Designing a minibinder against an Ideonella DUF2867 protein

The target was a DUF2867 domain-containing protein from Ideonella, and the sequence may cover just one domain.

Target sequence: MKAVAAPLPEAALLRAYAERGALVDCWALTLPHSLDLTDYLLGFAHSWLFRLERRLLGWAGHPTTASDVQALAMGSAQQFALWRVEARVRDQLLMAVQGERIRSWWMVERLPQGGTRLLFGSALLPRAGTSRWRRFGLAGLLVGLHHAYARALLRAAAARLGRAPGA

The binding site combined a helical surface rich in tryptophan and leucine with neighboring strands and loops, and it included several arginines. The binder was a 79-residue miniprotein with three helices.

Starting binder sequence: NDDEDLTPEEKAAKEAAEKLAERILDAANRLAKRVRETGAFDDIAKEYPDDFGFSEEEIIYLTALHLVGMIMYQYFDDD

Here is the predicted structure of the unmutated complex.
Amino acid sequence: MKAVAAPLPEAALLRAYAERGALVDCWALTLPHSLDLTDYLLGFAHSWLFRLERRLLGWAGHPTTASDVQALAMGSAQQFALWRVEARVRDQLLMAVQGERIRSWWMVERLPQGGTRLLFGSALLPRAGTSRWRRFGLAGLLVGLHHAYARALLRAAAARLGRAPGA
Amino acid sequence: NDDEDLTPEEKAAKEAAEKLAERILDAANRLAKRVRETGAFDDIAKEYPDDFGFSEEEIIYLTALHLVGMIMYQYFDDD
Repeated sequence: MKAVAAPLPEAALLRAYAERGALVDCWALTLPHSLDLTDYLLGFAHSWLFRLERRLLGWAGHPTTASDVQALAMGSAQQFALWRVEARVRDQLLMAVQGERIRSWWMVERLPQGGTRLLFGSALLPRAGTSRWRRFGLAGLLVGLHHAYARALLRAAAARLGRAPGA
Repeated sequence: NDDEDLTPEEKAAKEAAEKLAERILDAANRLAKRVRETGAFDDIAKEYPDDFGFSEEEIIYLTALHLVGMIMYQYFDDD
């Protein structure tokens, strides 16, 4: 299973940030099962890699529980660790990271041939210093490391969703 | 190289960006060290796939680096 770069779908909530000049990324992976957004968010948040991130978040003062994950996945939560819910529709979740300079985004697409395309992306909104980071190449290294991590997160989520009972 | 064409303001901005990168790397290294010393990855490591493409050390560091970068990007002061 490989996570690949993908264009933002026309209906992607993250597209509004791309149109405002944010640096965006979008990663895609396809599973043979029919999955909805709730299934995807549960698999993502309970994946081994995101559990490591959640442990580090707890040390940073932002602990999360299984109940927090359930509430976010079911659409009843407005916050999760550093994230606040900015928008949610049937097939997408858009969250703002504390400080309002980063967005995280999840989407599911049902495929005509069967199966589900899982999408995960982010937006980095510009700051004065951010353009200088891009110009001097330093942001490129950090963005590249983020891309590697984002792909790893999506792969870990997909691995869990491929093993889920009843899937 | 491009350094010869930099204005004093551009040079200062480059130095500030380099210092921020060093702070991010230092904080990520300290956090990754704490994960290893406390055994915080040990239970998760049982689920770590052999063919994932990163060593356990690499993924701990990458996770720490991503978290520190995400936090510090929000609050970076470049005045």

At the outset, binder helix 1 reached from target F136 to W59. Helix 2 and the following loop met target W48, R51, L52 and R55, while helix 3 ran across target L56 and Y149 toward Q98 and I102.

All structures and binding outcomes here were computed, not measured. Each candidate was made from the working design, the best one so far, and its mutations were carried forward only if predicted binding improved.

1. Relative to the working design, T38I/L62Q was predicted to bind far worse. Binder L62 in helix 3 had rested against target L145 and Y149, while T38 in helix 1 only grazed target W59. The candidate could not be placed reliably on the target. A polar amide may have suited the leucine's hydrophobic surroundings poorly, but this pair alone could not separate the two mutations.

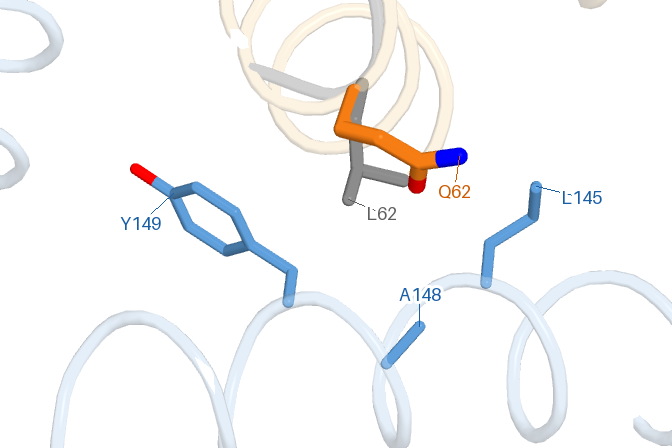
Binder L62Q beside target L145, A148 and Y149, with the old side chain gray, the new one orange and target residues blue. Only one of the repeated predictions is pictured each time, with dashes for its possible hydrogen bonds; a bond that most other predictions lack is treated as absent in the text.

2. For T38I alone, the computed verdict was a weaker binder. Isoleucine made fuller contact with target W59 than threonine had, but binder H66 lost its hydrogen bond and packing with target H146, and binder F76 left target W133. Because this setback was smaller than the previous one, L62Q had probably added damage of its own.

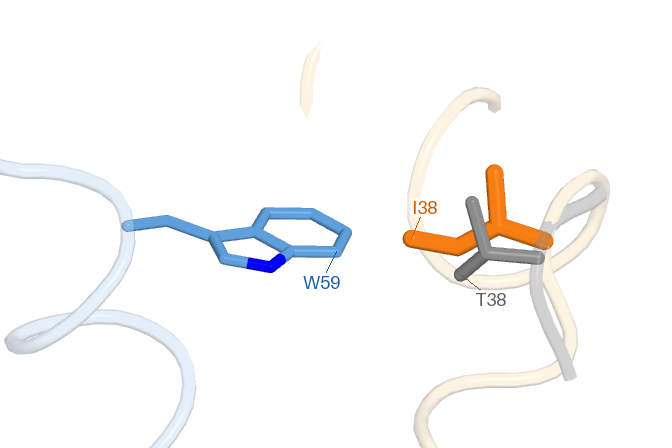
Binder T38I beside target W59.

3. D51E appeared detrimental to predicted binding. In the binder loop after helix 2, aspartate and glutamate alike only brushed target R155. The mutation lengthened the side chain and kept its charge, and the contacts did not explain the loss.

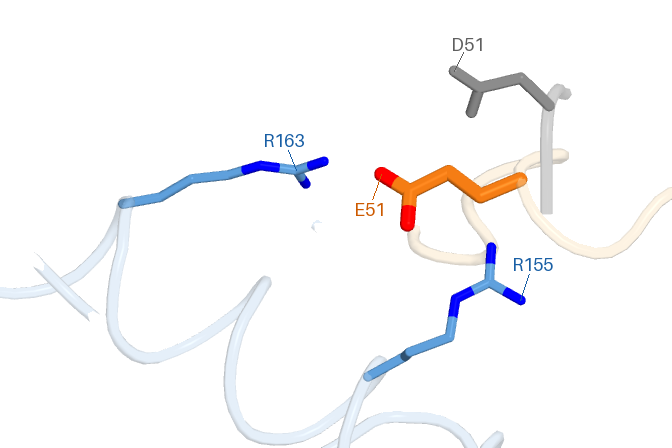
Binder D51E with target R155 and R163.

4. Compared with the working design, R34M/P49D/T63V was expected to bind much more weakly. Binder R34 in helix 1 had leaned on target W59, loop residue P49 on target W48, and T63 in helix 3 on target L52, E53, L56 and Y149. No dependable complex emerged. Placing a charge beside a tryptophan or removing the threonine hydroxyl might have hurt, but neither change was isolated.

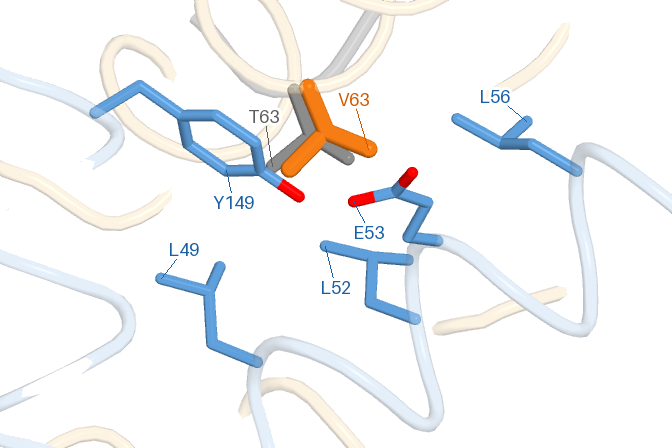
Binder T63V among target L52, E53, L56 and Y149.

5. The prediction for V35E/L67S/Q74K was a severely impaired binder. Binder V35 in helix 1 had touched target W59, and L67 in helix 3 had met target L56 and L57. Farther along helix 3, Q74 had hydrogen-bonded to the backbone of target Q98 and R101. The new binding geometry was uncertain, plausibly because hydrophobic contacts had turned polar and lysine could not reproduce the amide's bonding.

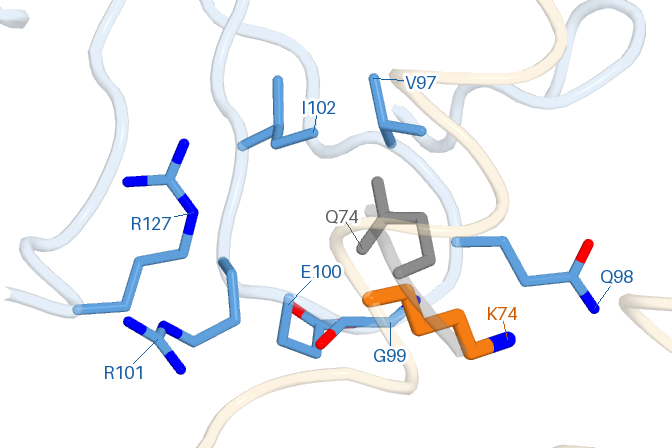
Binder Q74K near target V97, Q98, G99, R101 and I102.

6. T63M/F76Q looked highly damaging to modelled binding. Binder T63 had nestled between target L52, E53, L56 and Y149. In the binder's tail, F76 had lain against target W133 and bonded through its backbone to target R127. Crowding by methionine and loss of the aromatic ring were both possible causes, but there was no trustworthy pose to inspect.

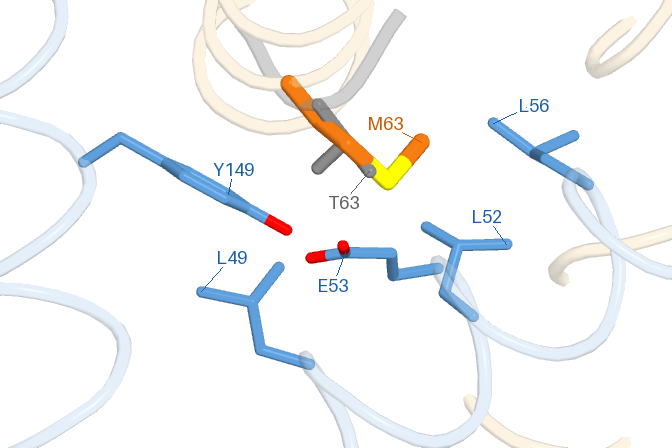
Binder T63M among target L52, E53, L56 and Y149.

7. Against the working design, R34N/T63S/Q74F was predicted to bind worse. Binder N34 still reached target W59, but the smaller S63 kept only target L52 and Y149. Binder F74 lay against target I102, L124 and P126, without glutamine's hydrogen bonds to the backbone. Binder L62 also lost its packing. New nonpolar contacts apparently did not repay these losses.

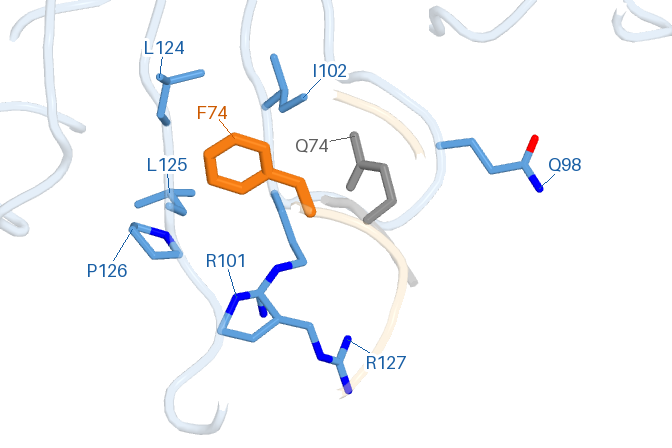
Binder Q74F with target Q98, R101, I102, L124 and P126.

8. For D43S/Q74L/D77Q, the computed verdict was a much poorer binder. Binder D43 in helix 2 had formed a salt bridge with target R55, Q74 had bonded to the target backbone, and tail residue D77 had skimmed target R127. The candidate found no convincing placement. Serine lacks the charge and leucine the amide for those interactions, so either could have contributed.

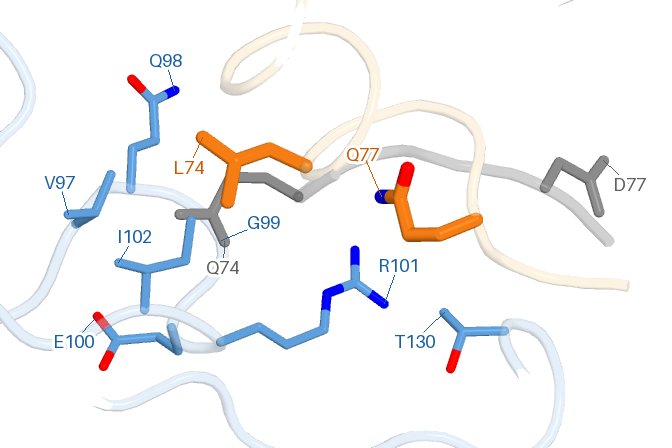
Binder Q74L/D77Q with target Q98, G99, R101, I102 and T130.

9. K14F/R34K/D43E appeared strongly detrimental to predicted binding. In helix 1, binder K14 had contacted target F136 and R34 had contacted target W59, while binder D43 had paired with target R55. The new complex was too uncertain to interpret. R34K and D43E preserved charge, but they altered shape and reach, so K14F could not be blamed alone.

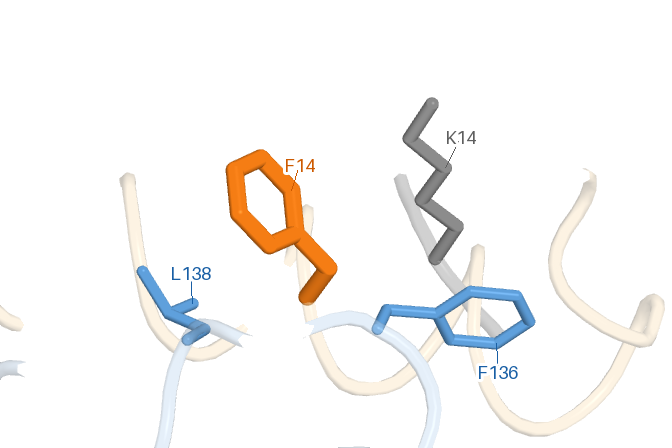
Binder K14F, laid onto the earlier design's pose, near target F136 and L138.

10. Relative to the working design, L31M/A40G/T63V was expected to bind less well. Binder M31 in helix 1 kept target L56, and G40 in helix 2 kept its backbone hydrogen bond to target R55, but both lost target W59. Binder V63 no longer reached target L56. Thinner packing on this target helix may have mattered, although binder V35 and T38 gained contacts there.

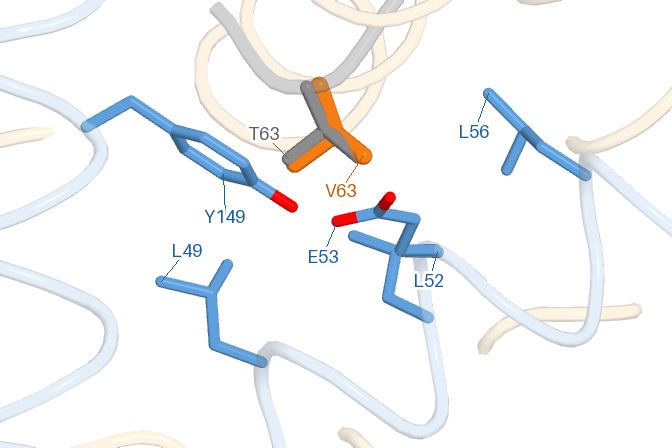
Binder T63V with target L49, L52, E53, L56 and Y149.

11. The prediction for V35M was an impaired binder. Binder valine had touched only target W59, whereas the longer methionine also reached target L52, R55 and L56. Elsewhere, binder Q74 lost contact with target V97, and binder Y75 lost its hydrogen bond to target Q98. Extra bulk in one place may have disturbed the fit in another.

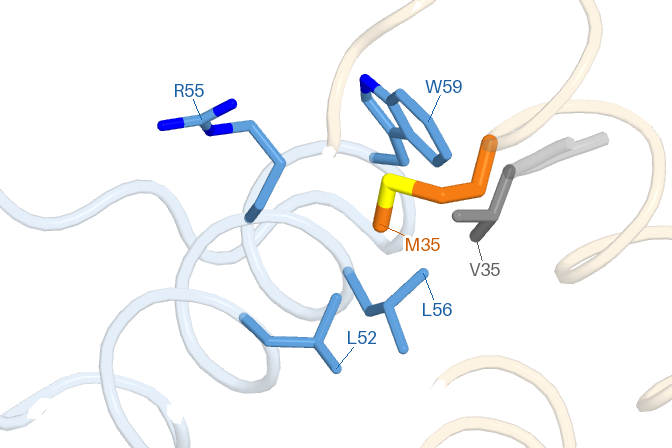
Binder V35M beside target L52, R55, L56 and W59.

12. E47Q/Y75Q looked unfavorable for computed binding. In helix 2, the salt bridge from binder E47 to target R51 became a hydrogen bond from a neutral glutamine. In helix 3, binder Y75 had packed against and hydrogen-bonded to target Q98, whereas Q75 made no lasting contact. Either loss could have accounted for the result.

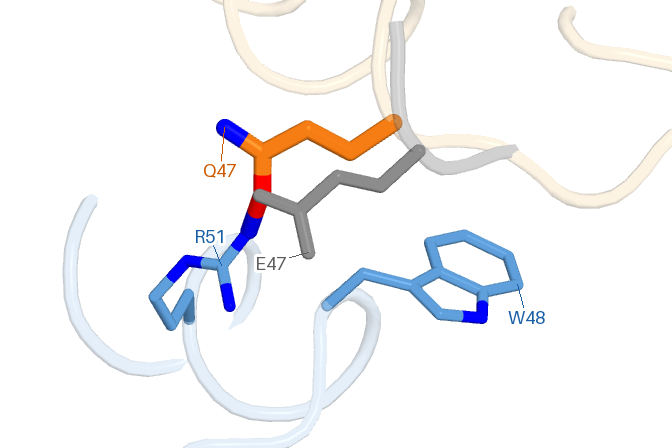
Binder E47Q beside target W48 and R51.

13. Compared with the working design, still the starting sequence, L62Y/D77N was predicted to bind worse. Binder Y62 retained target L145 and Y149, added hydrogen bonds to their backbone and reached target A148. Binder N77 stayed at the fringe, and F76 lost target W133. The richer contacts of the tyrosine did not explain the decline.

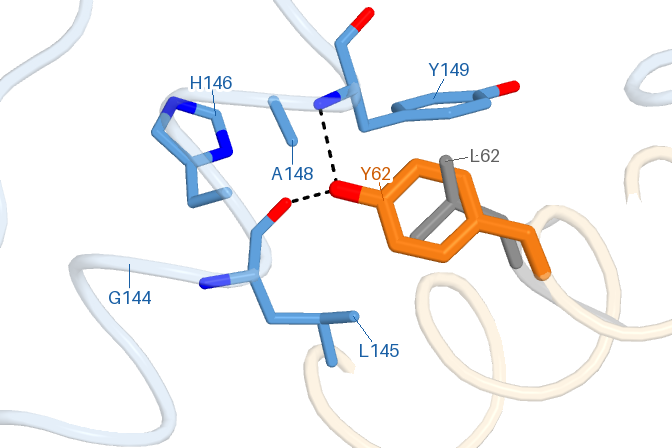
Binder L62Y with target L145, H146, A148 and Y149.

14. For E47D, the computed verdict was an improved binder. Aspartate kept the salt bridge from helix 2 to target R51 with a shorter side chain. Binder I24 and M72 gained target W133, and M70 gained target L142, while binder L6, A13 and F76 lost packing contacts. The shorter, less flexible acid may have allowed better overall seating. E47D entered the working design.

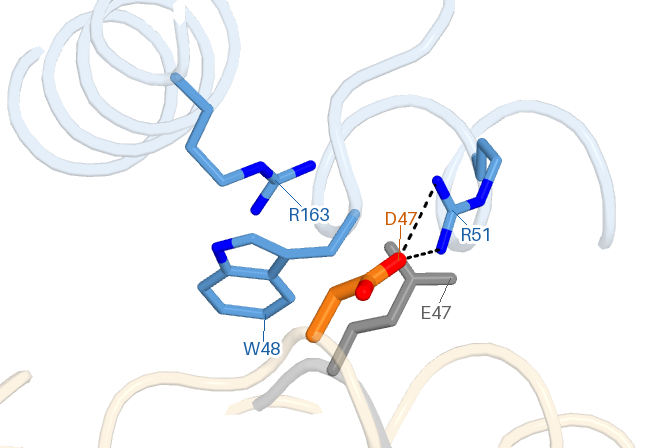
Binder E47D with target W48, R51 and R163.

15. K14Y/L20F/D51Y appeared very harmful to predicted binding. The binder adopted a different pose, in which its position 14 moved from target F136 to target W48, R51 and L52. In helix 1, L20 had met target R132, W133 and L138, but F20 had no stable partner. Binder position 51 left the edge of target R155 and grazed W133 and A139 instead. The added aromatic rings may have encouraged a competing, poorer arrangement, and none was kept.

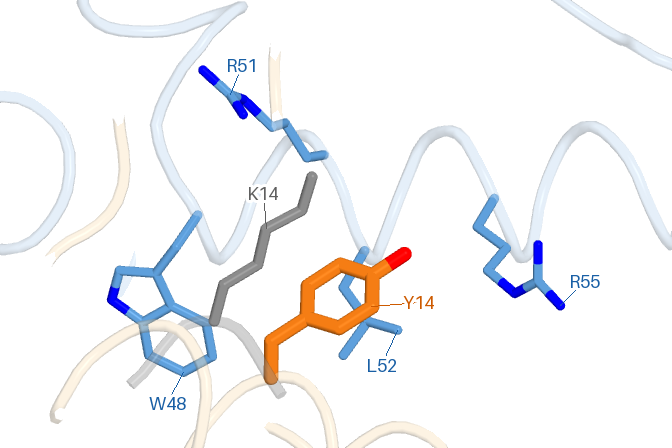
Binder K14Y near target W48, R51, L52 and R55, with the old binder laid onto the new pose.

16. Relative to the working design, Y48M/L67V was expected to bind better. Binder M48, in the loop after helix 2, kept the contact with target W48, and V67 kept target L56 and L57. The pose shifted: binder A21, I24 and V35 gained target L138, L142 and L56 respectively, while binder L20 and I24 left target W133. Smaller side chains that remained hydrophobic may have let the binder settle differently. Both mutations were carried forward, their separate effects unknown.

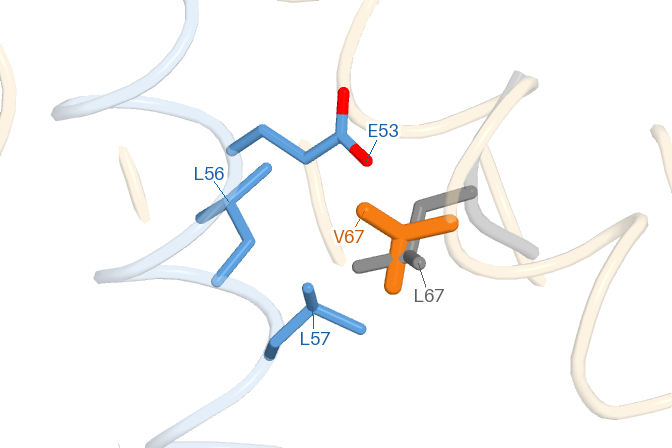
Binder L67V beside target E53, L56 and L57.

17. The prediction for L31M/F52T/D79N was a stronger binder. Binder M31 kept target L56 but lost W59. In the loop, T52 retained target W48 and the backbone hydrogen bond to target R155, giving up phenylalanine's packing on target A152, R155 and A156. Binder position 79 had no persistent contact before or after. Binder D51 gained a backbone hydrogen bond to target R155, and D78 gained a salt bridge to target R101 and contact with R127. These gains may have outweighed the lost packing. All three mutations were kept, though none earned individual credit, and L31M had also appeared in the unfavorable candidate 10.

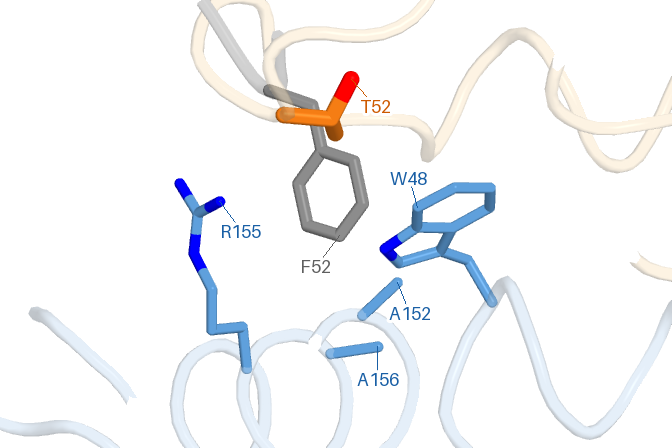
Binder F52T with target W48, A152, R155 and A156.

18. G69A/I71T appeared to make little difference to predicted binding. Both helix 3 positions were marginal before and after, with binder position 69 near target I102 and position 71 near target A60 and L82. That may explain their tolerance, although binder D78 lost its new contacts and Y73 left target I102 without evident net cost. The working design stayed unchanged.

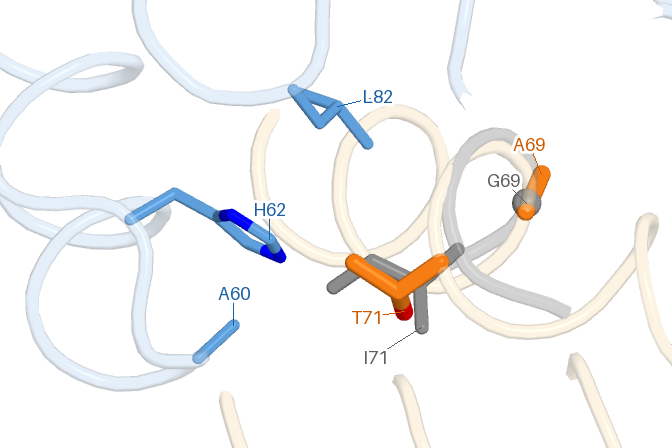
Binder G69A/I71T with target A60, H62 and L82.

The best design overall was candidate 17, carrying L31M/E47D/Y48M/F52T/L67V/D79N. It was predicted to bind far better than the start, and its interface was modelled with confidence.

Final binder sequence: NDDEDLTPEEKAAKEAAEKLAERILDAANRMAKRVRETGAFDDIAKDMPDDTGFSEEEIIYLTALHVVGMIMYQYFDDN

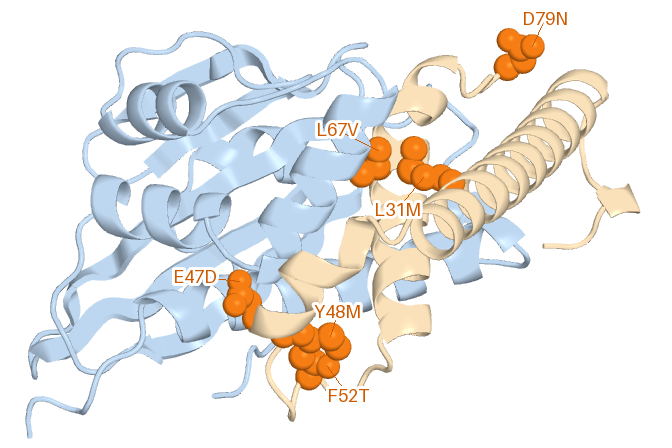
The whole final complex, with the target pale blue, the binder pale orange and side chains that differ from the start as orange spheres.

Taken together, the predictions favored a hydrophobic center of moderately sized side chains. Binder F41, I44, M48, P49 and I59 surrounded target W48, while binder M31, V35 and V67 covered target L56, and binder R34 and A40 joined V35 against target W59. Binder A21, L25, L62 and L65 met the target patch of L138, L142 and L145. The small, polar binder T63 sat among target L52, E53, L56 and Y149.

Around that center, the predictions favored acids facing arginines: binder D43 at target R55 and, most directly supported, a short aspartate at binder position 47 for target R51. The backbone of binder D51 and T52 held target R155. At the far end, aromatic binder Y73 lay against target R101, I102 and L124, and the amide of binder Q74 bonded to the target backbone.

The predictions disfavored every candidate that replaced binder R34, D43, T63 or Q74, although those mutations always came with others. With the same caution, they argued against strongly polar residues at binder positions 35, 62 and 67, and against aromatic rings at position 14. They also discouraged adding bulk simply to gain local contact, since T38I and V35M each touched more of the target and each lowered predicted binding.